User: A phenylalanine at the end of a helix sits amid charged and polar neighbours in this site on an HTH cro/C1-type domain-containing protein from Bacillales. How does an antibody Fv meet it?

Target sequence: MGKIKSNLHILMGEKKIRSINQLSKDTGISRPTLTRIYNDQSDRIEFETIYKLCNFFECSIGELFTIVEDDQE

Starting Fv: VH: EVQLVESGGGVVQPGRSLRLSCAASGFPFSFFQMHWVRQAPGRGLEWVAVIYLGGGTAHYVDSVKGRFTISRDNSKNTLYLQMNSLRAEDTAVYFCASLFSNPLEAKVYWGQGTLVTVSS VL: DIQMTQSPSSLSASVGDRVTITCRASQSVSNDLNWYQQKPGKAPNLLIFAASRLHSGVPSRFSGSGSGTEFTLTISSLQPEDFAAYYCLQKDIGRSTFGQGTRLEIK

Folding the sequences together gives this model.
Amino acid sequence: MGKIKSNLHILMGEKKIRSINQLSKDTGISRPTLTRIYNDQSDRIEFETIYKLCNFFECSIGELFTIVEDDQE
Amino acid sequence: EVQLVESGGGVVQPGRSLRLSCAASGFPFSFFQMHWVRQAPGRGLEWVAVIYLGGGTAHYVDSVKGRFTISRDNSKNTLYLQMNSLRAEDTAVYFCASLFSNPLEAKVYWGQGTLVTVSS
Amino acid sequence: DIQMTQSPSSLSASVGDRVTITCRASQSVSNDLNWYQQKPGKAPNLLIFAASRLHSGVPSRFSGSGSGTEFTLTISSLQPEDFAAYYCLQKDIGRSTFGQGTRLEIK
Repeated sequence: MGKIKSNLHILMGEKKIRSINQLSKDTGISRPTLTRIYNDQSDRIEFETIYKLCNFFECSIGELFTIVEDDQE
Repeated sequence: EVQLVESGGGVVQPGRSLRLSCAASGFPFSFFQMHWVRQAPGRGLEWVAVIYLGGGTAHYVDSVKGRFTISRDNSKNTLYLQMNSLRAEDTAVYFCASLFSNPLEAKVYWGQGTLVTVSS
Repeated sequence: DIQMTQSPSSLSASVGDRVTITCRASQSVSNDLNWYQQKPGKAPNLLIFAASRLHSGVPSRFSGSGSGTEFTLTISSLQPEDFAAYYCLQKDIGRSTFGQGTRLEIK
């Protein structure tokens, strides 16, 4: 089974955003939502959140998230 | 269709204030960083300020820091620039802009500009 | 702050000429560099984004290249409608910076 991994930490590093708190201020997305995305702990994500992050980082969805294969089920 | 319409420009004396507005339509305004860019007559473009999607973070060119405040009201799809302590060198056409780009496409929108003249 | 130095500041050329305009950054920047064309009394139009990507509807005679500190805009065969001012814009988190501009005039 594949699973989805967030590249939020990479994008934050590239844009020199040092904390989830700062990203929350910059985007208007709640800290809990960003923390779950950052830690790969989201079981669902609103399309609005994805759109805001992609617009803020000026990236594609594929740059924000990747699918990784997991041989263990 | 996408529109950005600036208003609030005019002639004022040095030291006075003006507030510019930019009404946005035709795109999801609250999802975009918004900018003010100015152009003095016969001169080049100068970036002035940006405000991020959430409205809580803004950055400014050094020459306007402490005098100008960028703000937005996402419920009204409107961007603002409060300009205090105006100087002759602030005389310019002020453009409202979205400067969004990504590796696949750009969504760049500009208003028509509003003229601010600061003179005695 | 990053400074963008654009050259030349003005240029005279004929229809059919190849033209190159350069922007240099005071320090290394990301590929988030745009090129704009502006005609008198009008808002700028985007030509190139991400240093080298042609914006939708822009003629293929325009191209962009470069990375790091040096970026170029090239017009391979100048047309009458290309006589305008040209600006680069570097976008960074927080601040953005325009080059000083290049006025391209008919010879």

Advisor: All structures and outcomes here are computed, and none comes from an experiment. Numbering runs sequentially along each chain.

That residue, target Phe56, lies against heavy-chain Tyr52 and Leu53 of CDR-H2, a loop that also hydrogen-bonds to target Asp26. Heavy-chain Pro28 and Phe31 rest on the helix carrying target Tyr51, while CDR-H3 and the light chain approach target Glu58. Each candidate is compared with the parent sequence, the best design up to that point.

User: What does heavy-chain Leu53→Glu + Leu104→Met do?

Advisor: The pair is predicted to impair binding. Leu53 lies against target Thr27, Lys52 and Phe56, with a backbone hydrogen bond to Asp26, while Leu104 in CDR-H3 only grazes target Ser60. The candidate cannot be placed reliably. A charge may suit that greasy contact poorly, but the two effects cannot be separated.

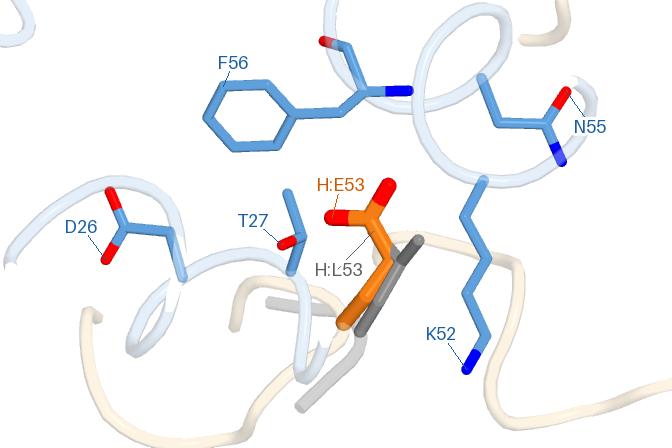
Heavy-chain Leu53→Glu, with the old side chain gray, the new one orange, and target residues including Asp26, Lys52 and Phe56 blue. In every panel, a dashed line is a polar contact in that particular model; the discussion ignores those that don't recur across predictions.

User: And heavy-chain Leu53→His?

Advisor: It is predicted to impair binding severely, again with no dependable model of the complex. A polar ring is probably a poor replacement for leucine's branched hydrocarbon against target Phe56.

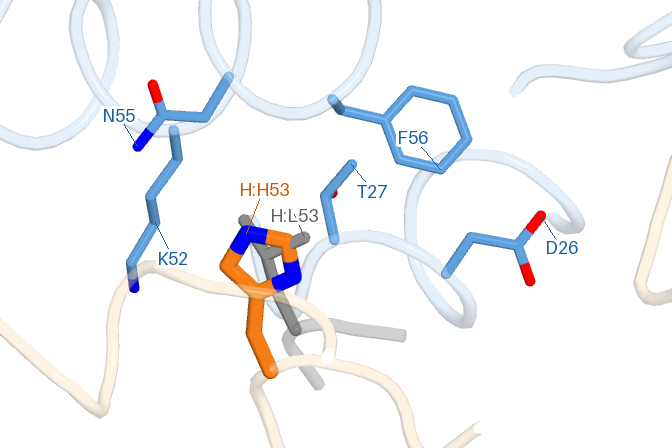
Heavy-chain Leu53→His beside target Thr27, Lys52 and Phe56.

User: What about heavy-chain Leu99→Tyr?

Advisor: The prediction is that it greatly impairs binding. Leu99 in CDR-H3 has no persistent target contact, and the tyrosine version finds no convincing position, so contacts offer no explanation. The ring might disturb the loop itself.

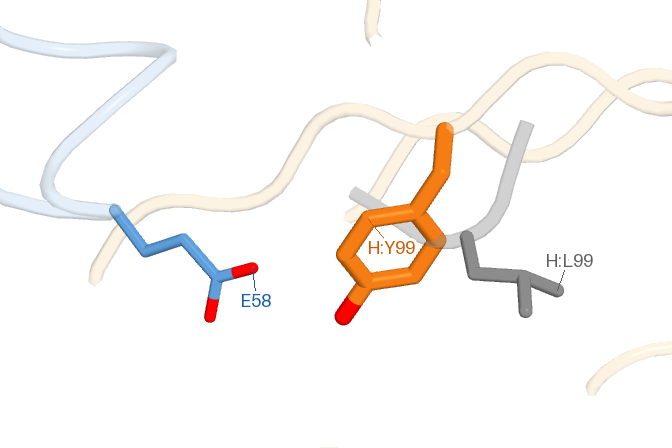
Heavy-chain Leu99→Tyr with target Glu58.

User: How does heavy-chain Leu99→Thr + Phe100→Gly fare?

Advisor: This candidate is expected to impair binding. Position 99 still makes no lasting contact, and Phe100's packing on target Glu58 gives way to a glycine that brushes Asn55. Heavy-chain Thr57 gains a hydrogen bond to target Gln22 and Pro103 meets Ser60, but light-chain Ile93 leaves target Lys15. Glycine may loosen the loop, though neither substitution is isolated.

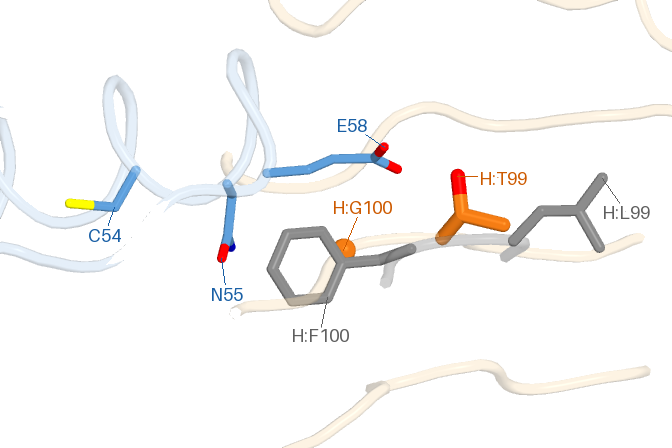
Heavy-chain Leu99→Thr + Phe100→Gly near target Cys54, Asn55 and Glu58.

User: And heavy-chain Phe100→Gln?

Advisor: It is predicted to improve binding, and this candidate becomes the parent sequence. Instead of lying on target Glu58, glutamine packs on Asn55 and hydrogen-bonds to its backbone. An amide plausibly suits the exposed backbone at this helix end, making a bond that neither phenylalanine nor glycine can offer from a side chain.

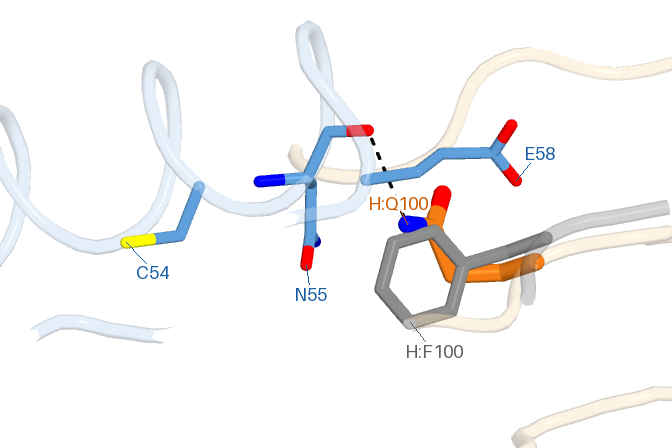
Heavy-chain Phe100→Gln with target Cys54, Asn55 and Glu58.

User: What comes of heavy-chain Ser101→Thr + Leu104→His?

Advisor: Predicted binding is essentially unchanged, so the parent sequence stays. Threonine keeps serine's hydrogen bond to target Glu58, which uses the binder's backbone. Histidine trades leucine's packing on target Ser60 for glancing contact with Ser60 and Glu63.

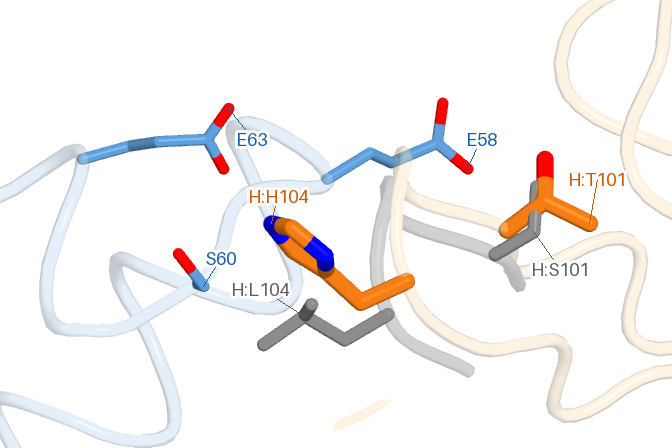
Heavy-chain Ser101→Thr + Leu104→His near target Glu58, Ser60 and Glu63.

User: What about heavy-chain Leu53→Phe + Ser101→Glu?

Advisor: Together they are predicted to impair binding sharply. In the parent sequence, Leu53 rests on target Lys52 and Phe56 and Ser101 bonds to Glu58, but the candidate's placement is too uncertain to read. The ring may be too bulky, the new acid may repel Glu58, or both.

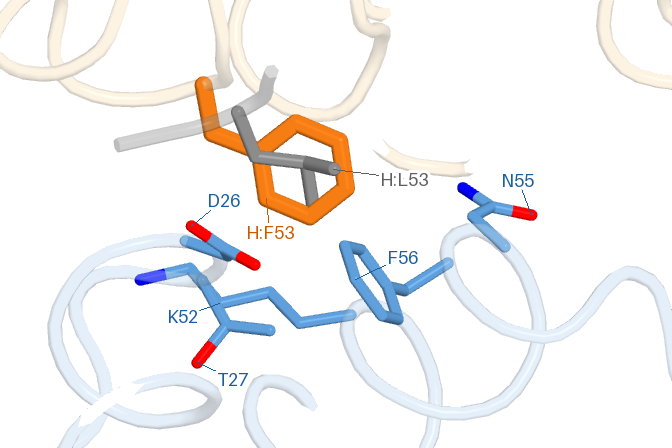
Heavy-chain Leu53→Phe among target Thr27, Lys52 and Phe56.

User: And heavy-chain Gln33→Asn, in CDR-H1?

Advisor: This substitution is predicted to improve binding and is carried forward. Glutamine hydrogen-bonds to the backbone of target Asn55 and Phe56, whereas the shorter asparagine scarcely reaches them. Heavy-chain Ser101 also loses its bond to target Glu58. The contacts do not account for the gain.

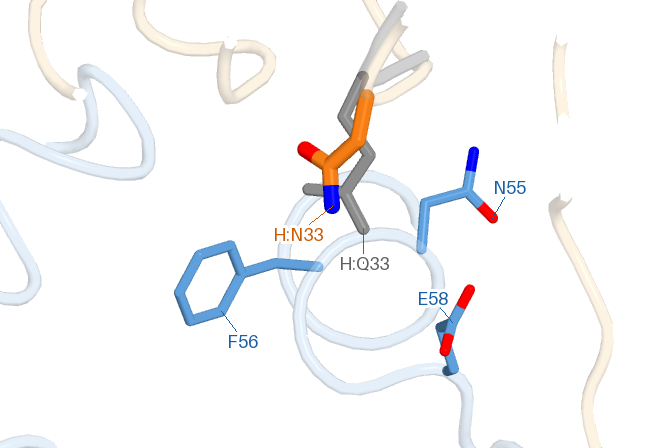
Heavy-chain Gln33→Asn with target Asn55, Phe56 and Glu58.

User: How about heavy-chain Ser101→Asp + light-chain Ile93→Val?

Advisor: They are expected to impair binding heavily. Aspartate puts a negative charge beside target Glu58, which serine only skims. In CDR-L3, isoleucine packs on target Lys15 and Phe56, while the smaller valine retains just a faint contact with Lys15. Repulsion and lost packing could both contribute.

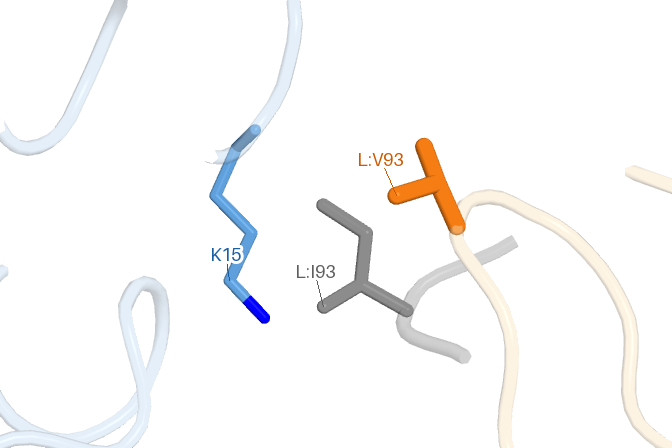
Light-chain Ile93→Val beside target Lys15, with the old binder laid onto the new pose.

User: What does heavy-chain Gly54→Ser do?

Advisor: It makes no real difference to predicted binding and is not kept. Serine preserves glycine's main-chain bond with target Asp26, adds hydrogen bonds to the backbone of Lys25 and Asp26, and touches Thr27. Those bonds may merely replace ones made with water.

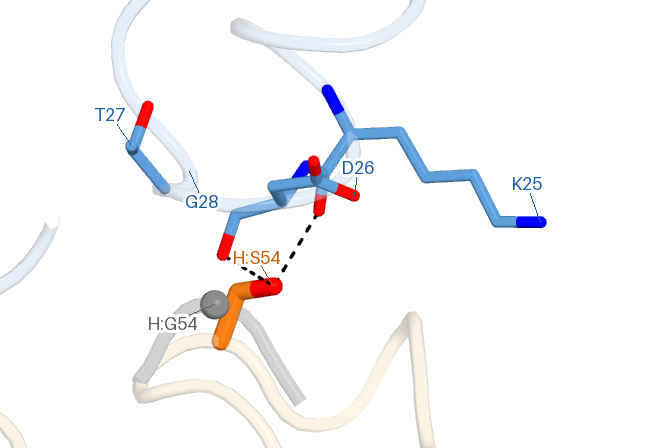
Heavy-chain Gly54→Ser with target Lys25, Asp26 and Thr27.

User: And heavy-chain Phe31→His + Tyr52→Arg?

Advisor: The combination is predicted to impair binding substantially. Histidine keeps phenylalanine's packing on target Glu48, Tyr51 and Lys52 and its backbone bond to Asn55, adding a hydrogen bond to Glu48. Arginine still lies on target Asp26 and Phe56 and gains a salt bridge to Asp26. Nonpolar ring surface may be worth more than these polar additions, but neither substitution can be singled out.

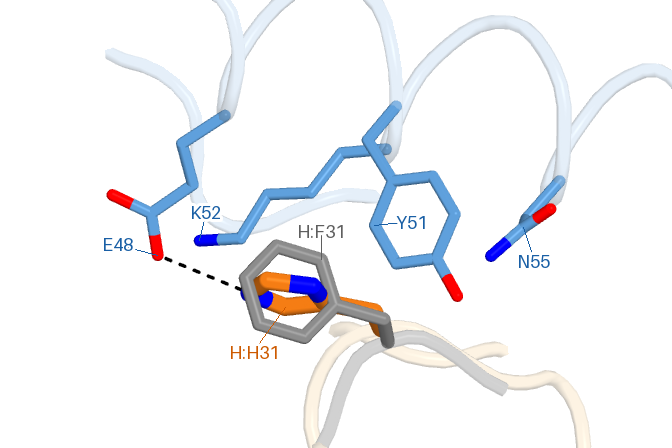
Heavy-chain Phe31→His against target Glu48, Tyr51, Lys52 and Asn55.

User: What about light-chain Lys91→Ser?

Advisor: Binding is predicted to stay much the same, and the parent sequence stands. Lysine's salt bridge to target Glu58 disappears, and serine makes no regular contact, suggesting that the bridge contributes little overall.

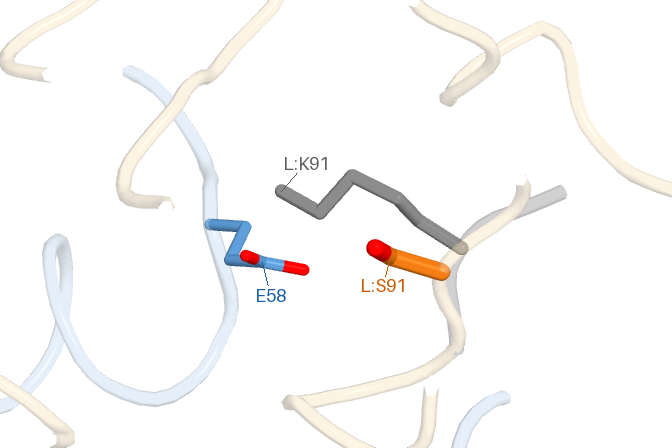
Light-chain Lys91→Ser with target Glu58.

User: How does heavy-chain Gly54→Leu fare?

Advisor: It is predicted to impair binding. The backbone bond with target Asp26 survives, and leucine adds packing on Lys25 and Gly28. Elsewhere, heavy-chain Asn33 bonds to the backbone of target Phe56, Gln100 meets Glu58, and Asn102 shifts from Glu58 to Ser60. Since serine is tolerated, leucine's bulk may be nudging the interface out of its preferred fit.

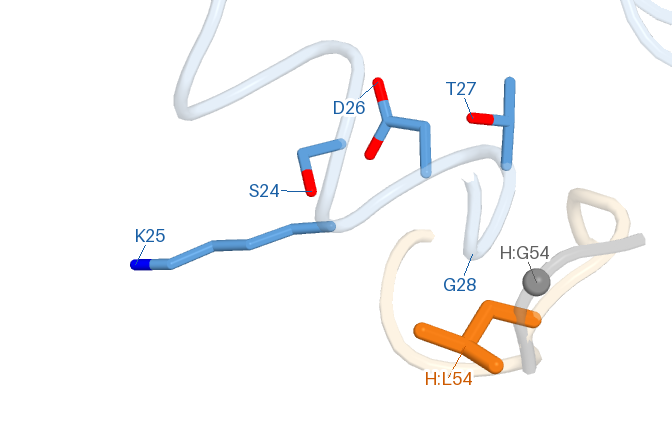
Heavy-chain Gly54→Leu near target Lys25, Asp26 and Gly28.

User: And heavy-chain Thr57→Asp + Asn102→Val?

Advisor: This pair is expected to impair binding. Threonine's hydrogen bond and packing with target Asp26 are replaced by two acids close together. Valine keeps asparagine's packing on target Glu58 and Cys59 but loses its bond to the Cys59 backbone. Either could outweigh the new contacts of heavy-chain Ser101 with Glu58 and Pro103 with Cys59.

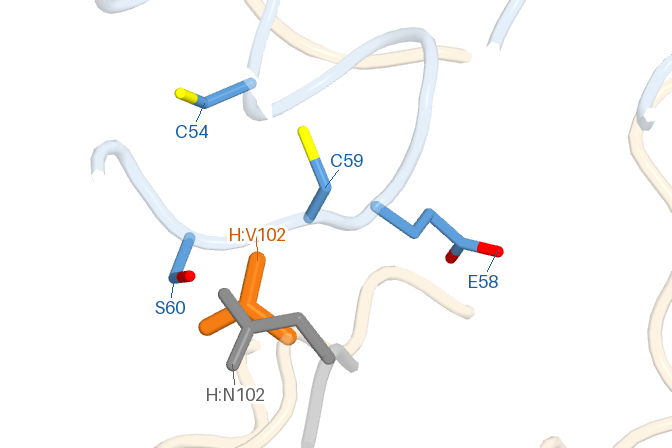
Heavy-chain Asn102→Val with target Glu58, Cys59 and Ser60.

User: What comes of heavy-chain Tyr52→Lys?

Advisor: It is predicted to impair binding by a wide margin. Tyrosine covers both target Asp26 and Phe56, while lysine retains only Phe56. Taken with the arginine candidate, this suggests that a broad ring serves better here than a flexible, positively charged chain.

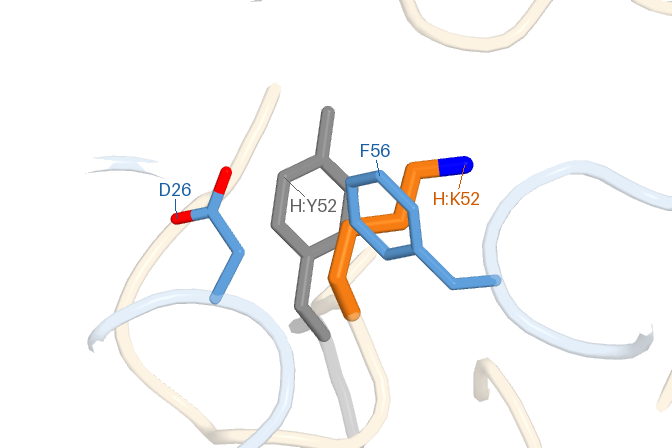
Heavy-chain Tyr52→Lys with target Asp26 and Phe56.

User: What about heavy-chain Gly56→Ala + Ser101→Val?

Advisor: These are predicted to improve binding, and both enter the parent sequence. Alanine packs on target Lys25, which glycine hardly reaches, and position 101 regains its backbone bond to target Glu58. Light-chain Asp32 also no longer sits close to that like-charged residue. Both substitutions may steady their loops, but the credit cannot be divided.

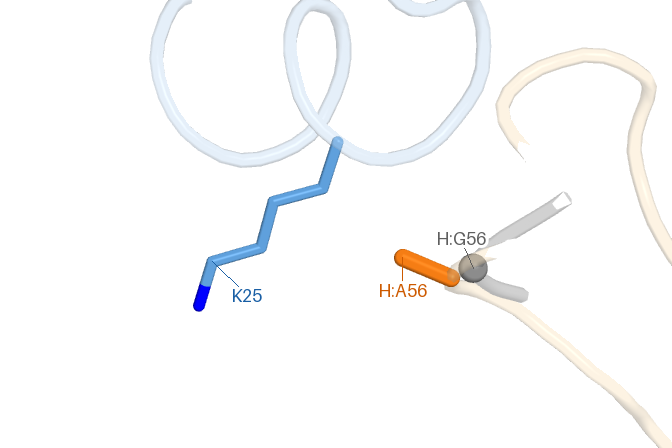
Heavy-chain Gly56→Ala beside target Lys25.

User: And heavy-chain Thr57→Leu?

Advisor: The prediction is that it strongly impairs binding. Leucine still touches target Asp26 but cannot make threonine's hydrogen bond. Heavy-chain Leu53, Pro103 and Leu104 gain packing on target Asn55, Glu63 and Ser60, respectively, without making up the loss. Asp26 seems to want a donor here, which aspartate also fails to supply.

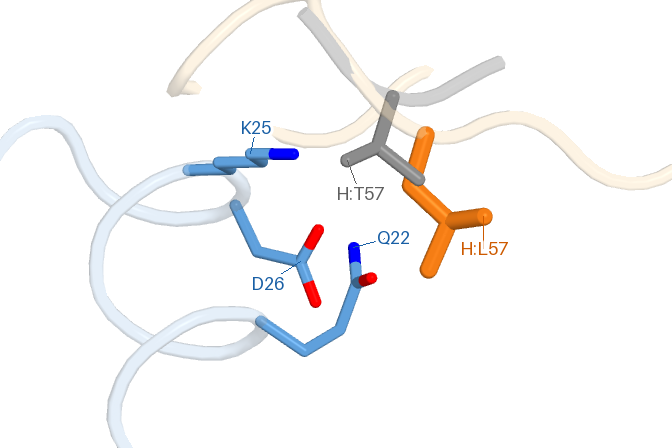
Heavy-chain Thr57→Leu near target Gln22, Lys25 and Asp26.

User: What does heavy-chain Pro103→Arg do?

Advisor: It leaves predicted binding about level and is not adopted. Proline lightly touches target Glu58, Cys59 and Glu63. Arginine forms a salt bridge to Glu63, but heavy-chain Ala56 loses its packing on target Lys25, and the two may offset each other.

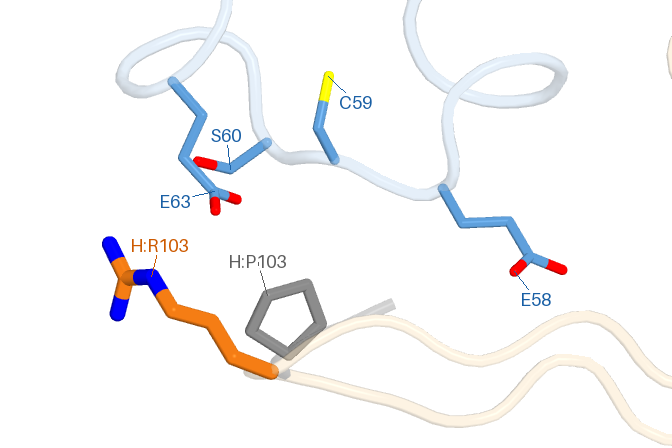
Heavy-chain Pro103→Arg with target Glu58, Cys59 and Glu63.

User: Which design comes out best overall?

Advisor: The one carrying heavy-chain Gln33→Asn + Gly56→Ala + Phe100→Gln + Ser101→Val. It is predicted to improve binding greatly over the start, and its interface is modelled with confidence.

Final Fv: VH: EVQLVESGGGVVQPGRSLRLSCAASGFPFSFFNMHWVRQAPGRGLEWVAVIYLGGATAHYVDSVKGRFTISRDNSKNTLYLQMNSLRAEDTAVYFCASLQVNPLEAKVYWGQGTLVTVSS VL: DIQMTQSPSSLSASVGDRVTITCRASQSVSNDLNWYQQKPGKAPNLLIFAASRLHSGVPSRFSGSGSGTEFTLTISSLQPEDFAAYYCLQKDIGRSTFGQGTRLEIK

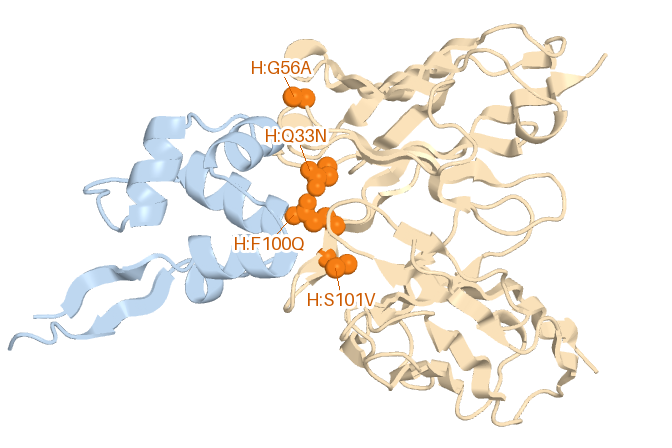
The whole final complex, with the target pale blue, the binder pale orange and the side chains that differ from the start as orange spheres.

User: So what does this target want from a binder?

Advisor: The predictions favor nonpolar packing around target Phe56, edged by neutral hydrogen bonds. On the heavy chain, that means an aromatic Tyr52, an aliphatic Leu53, a small residue at 54, the Thr57 hydroxyl for target Asp26, and the Gln100 amide for the backbone of target Asn55. The shorter amide is preferred at heavy-chain 33, for unclear reasons, and Ala56 and Val101 are favored as a pair. Heavy-chain Phe31 and Asn102 and light-chain Ile93 also carry the interface, though none is varied alone.

The predictions argue against lysine at heavy-chain 52, histidine at 53, leucine at 54 or 57, and tyrosine at 99. Less certainly, since they come from paired substitutions, they discourage new acids near target Asp26 or Glu58. Salt bridges from light-chain 91 or heavy-chain 103 appear to be optional.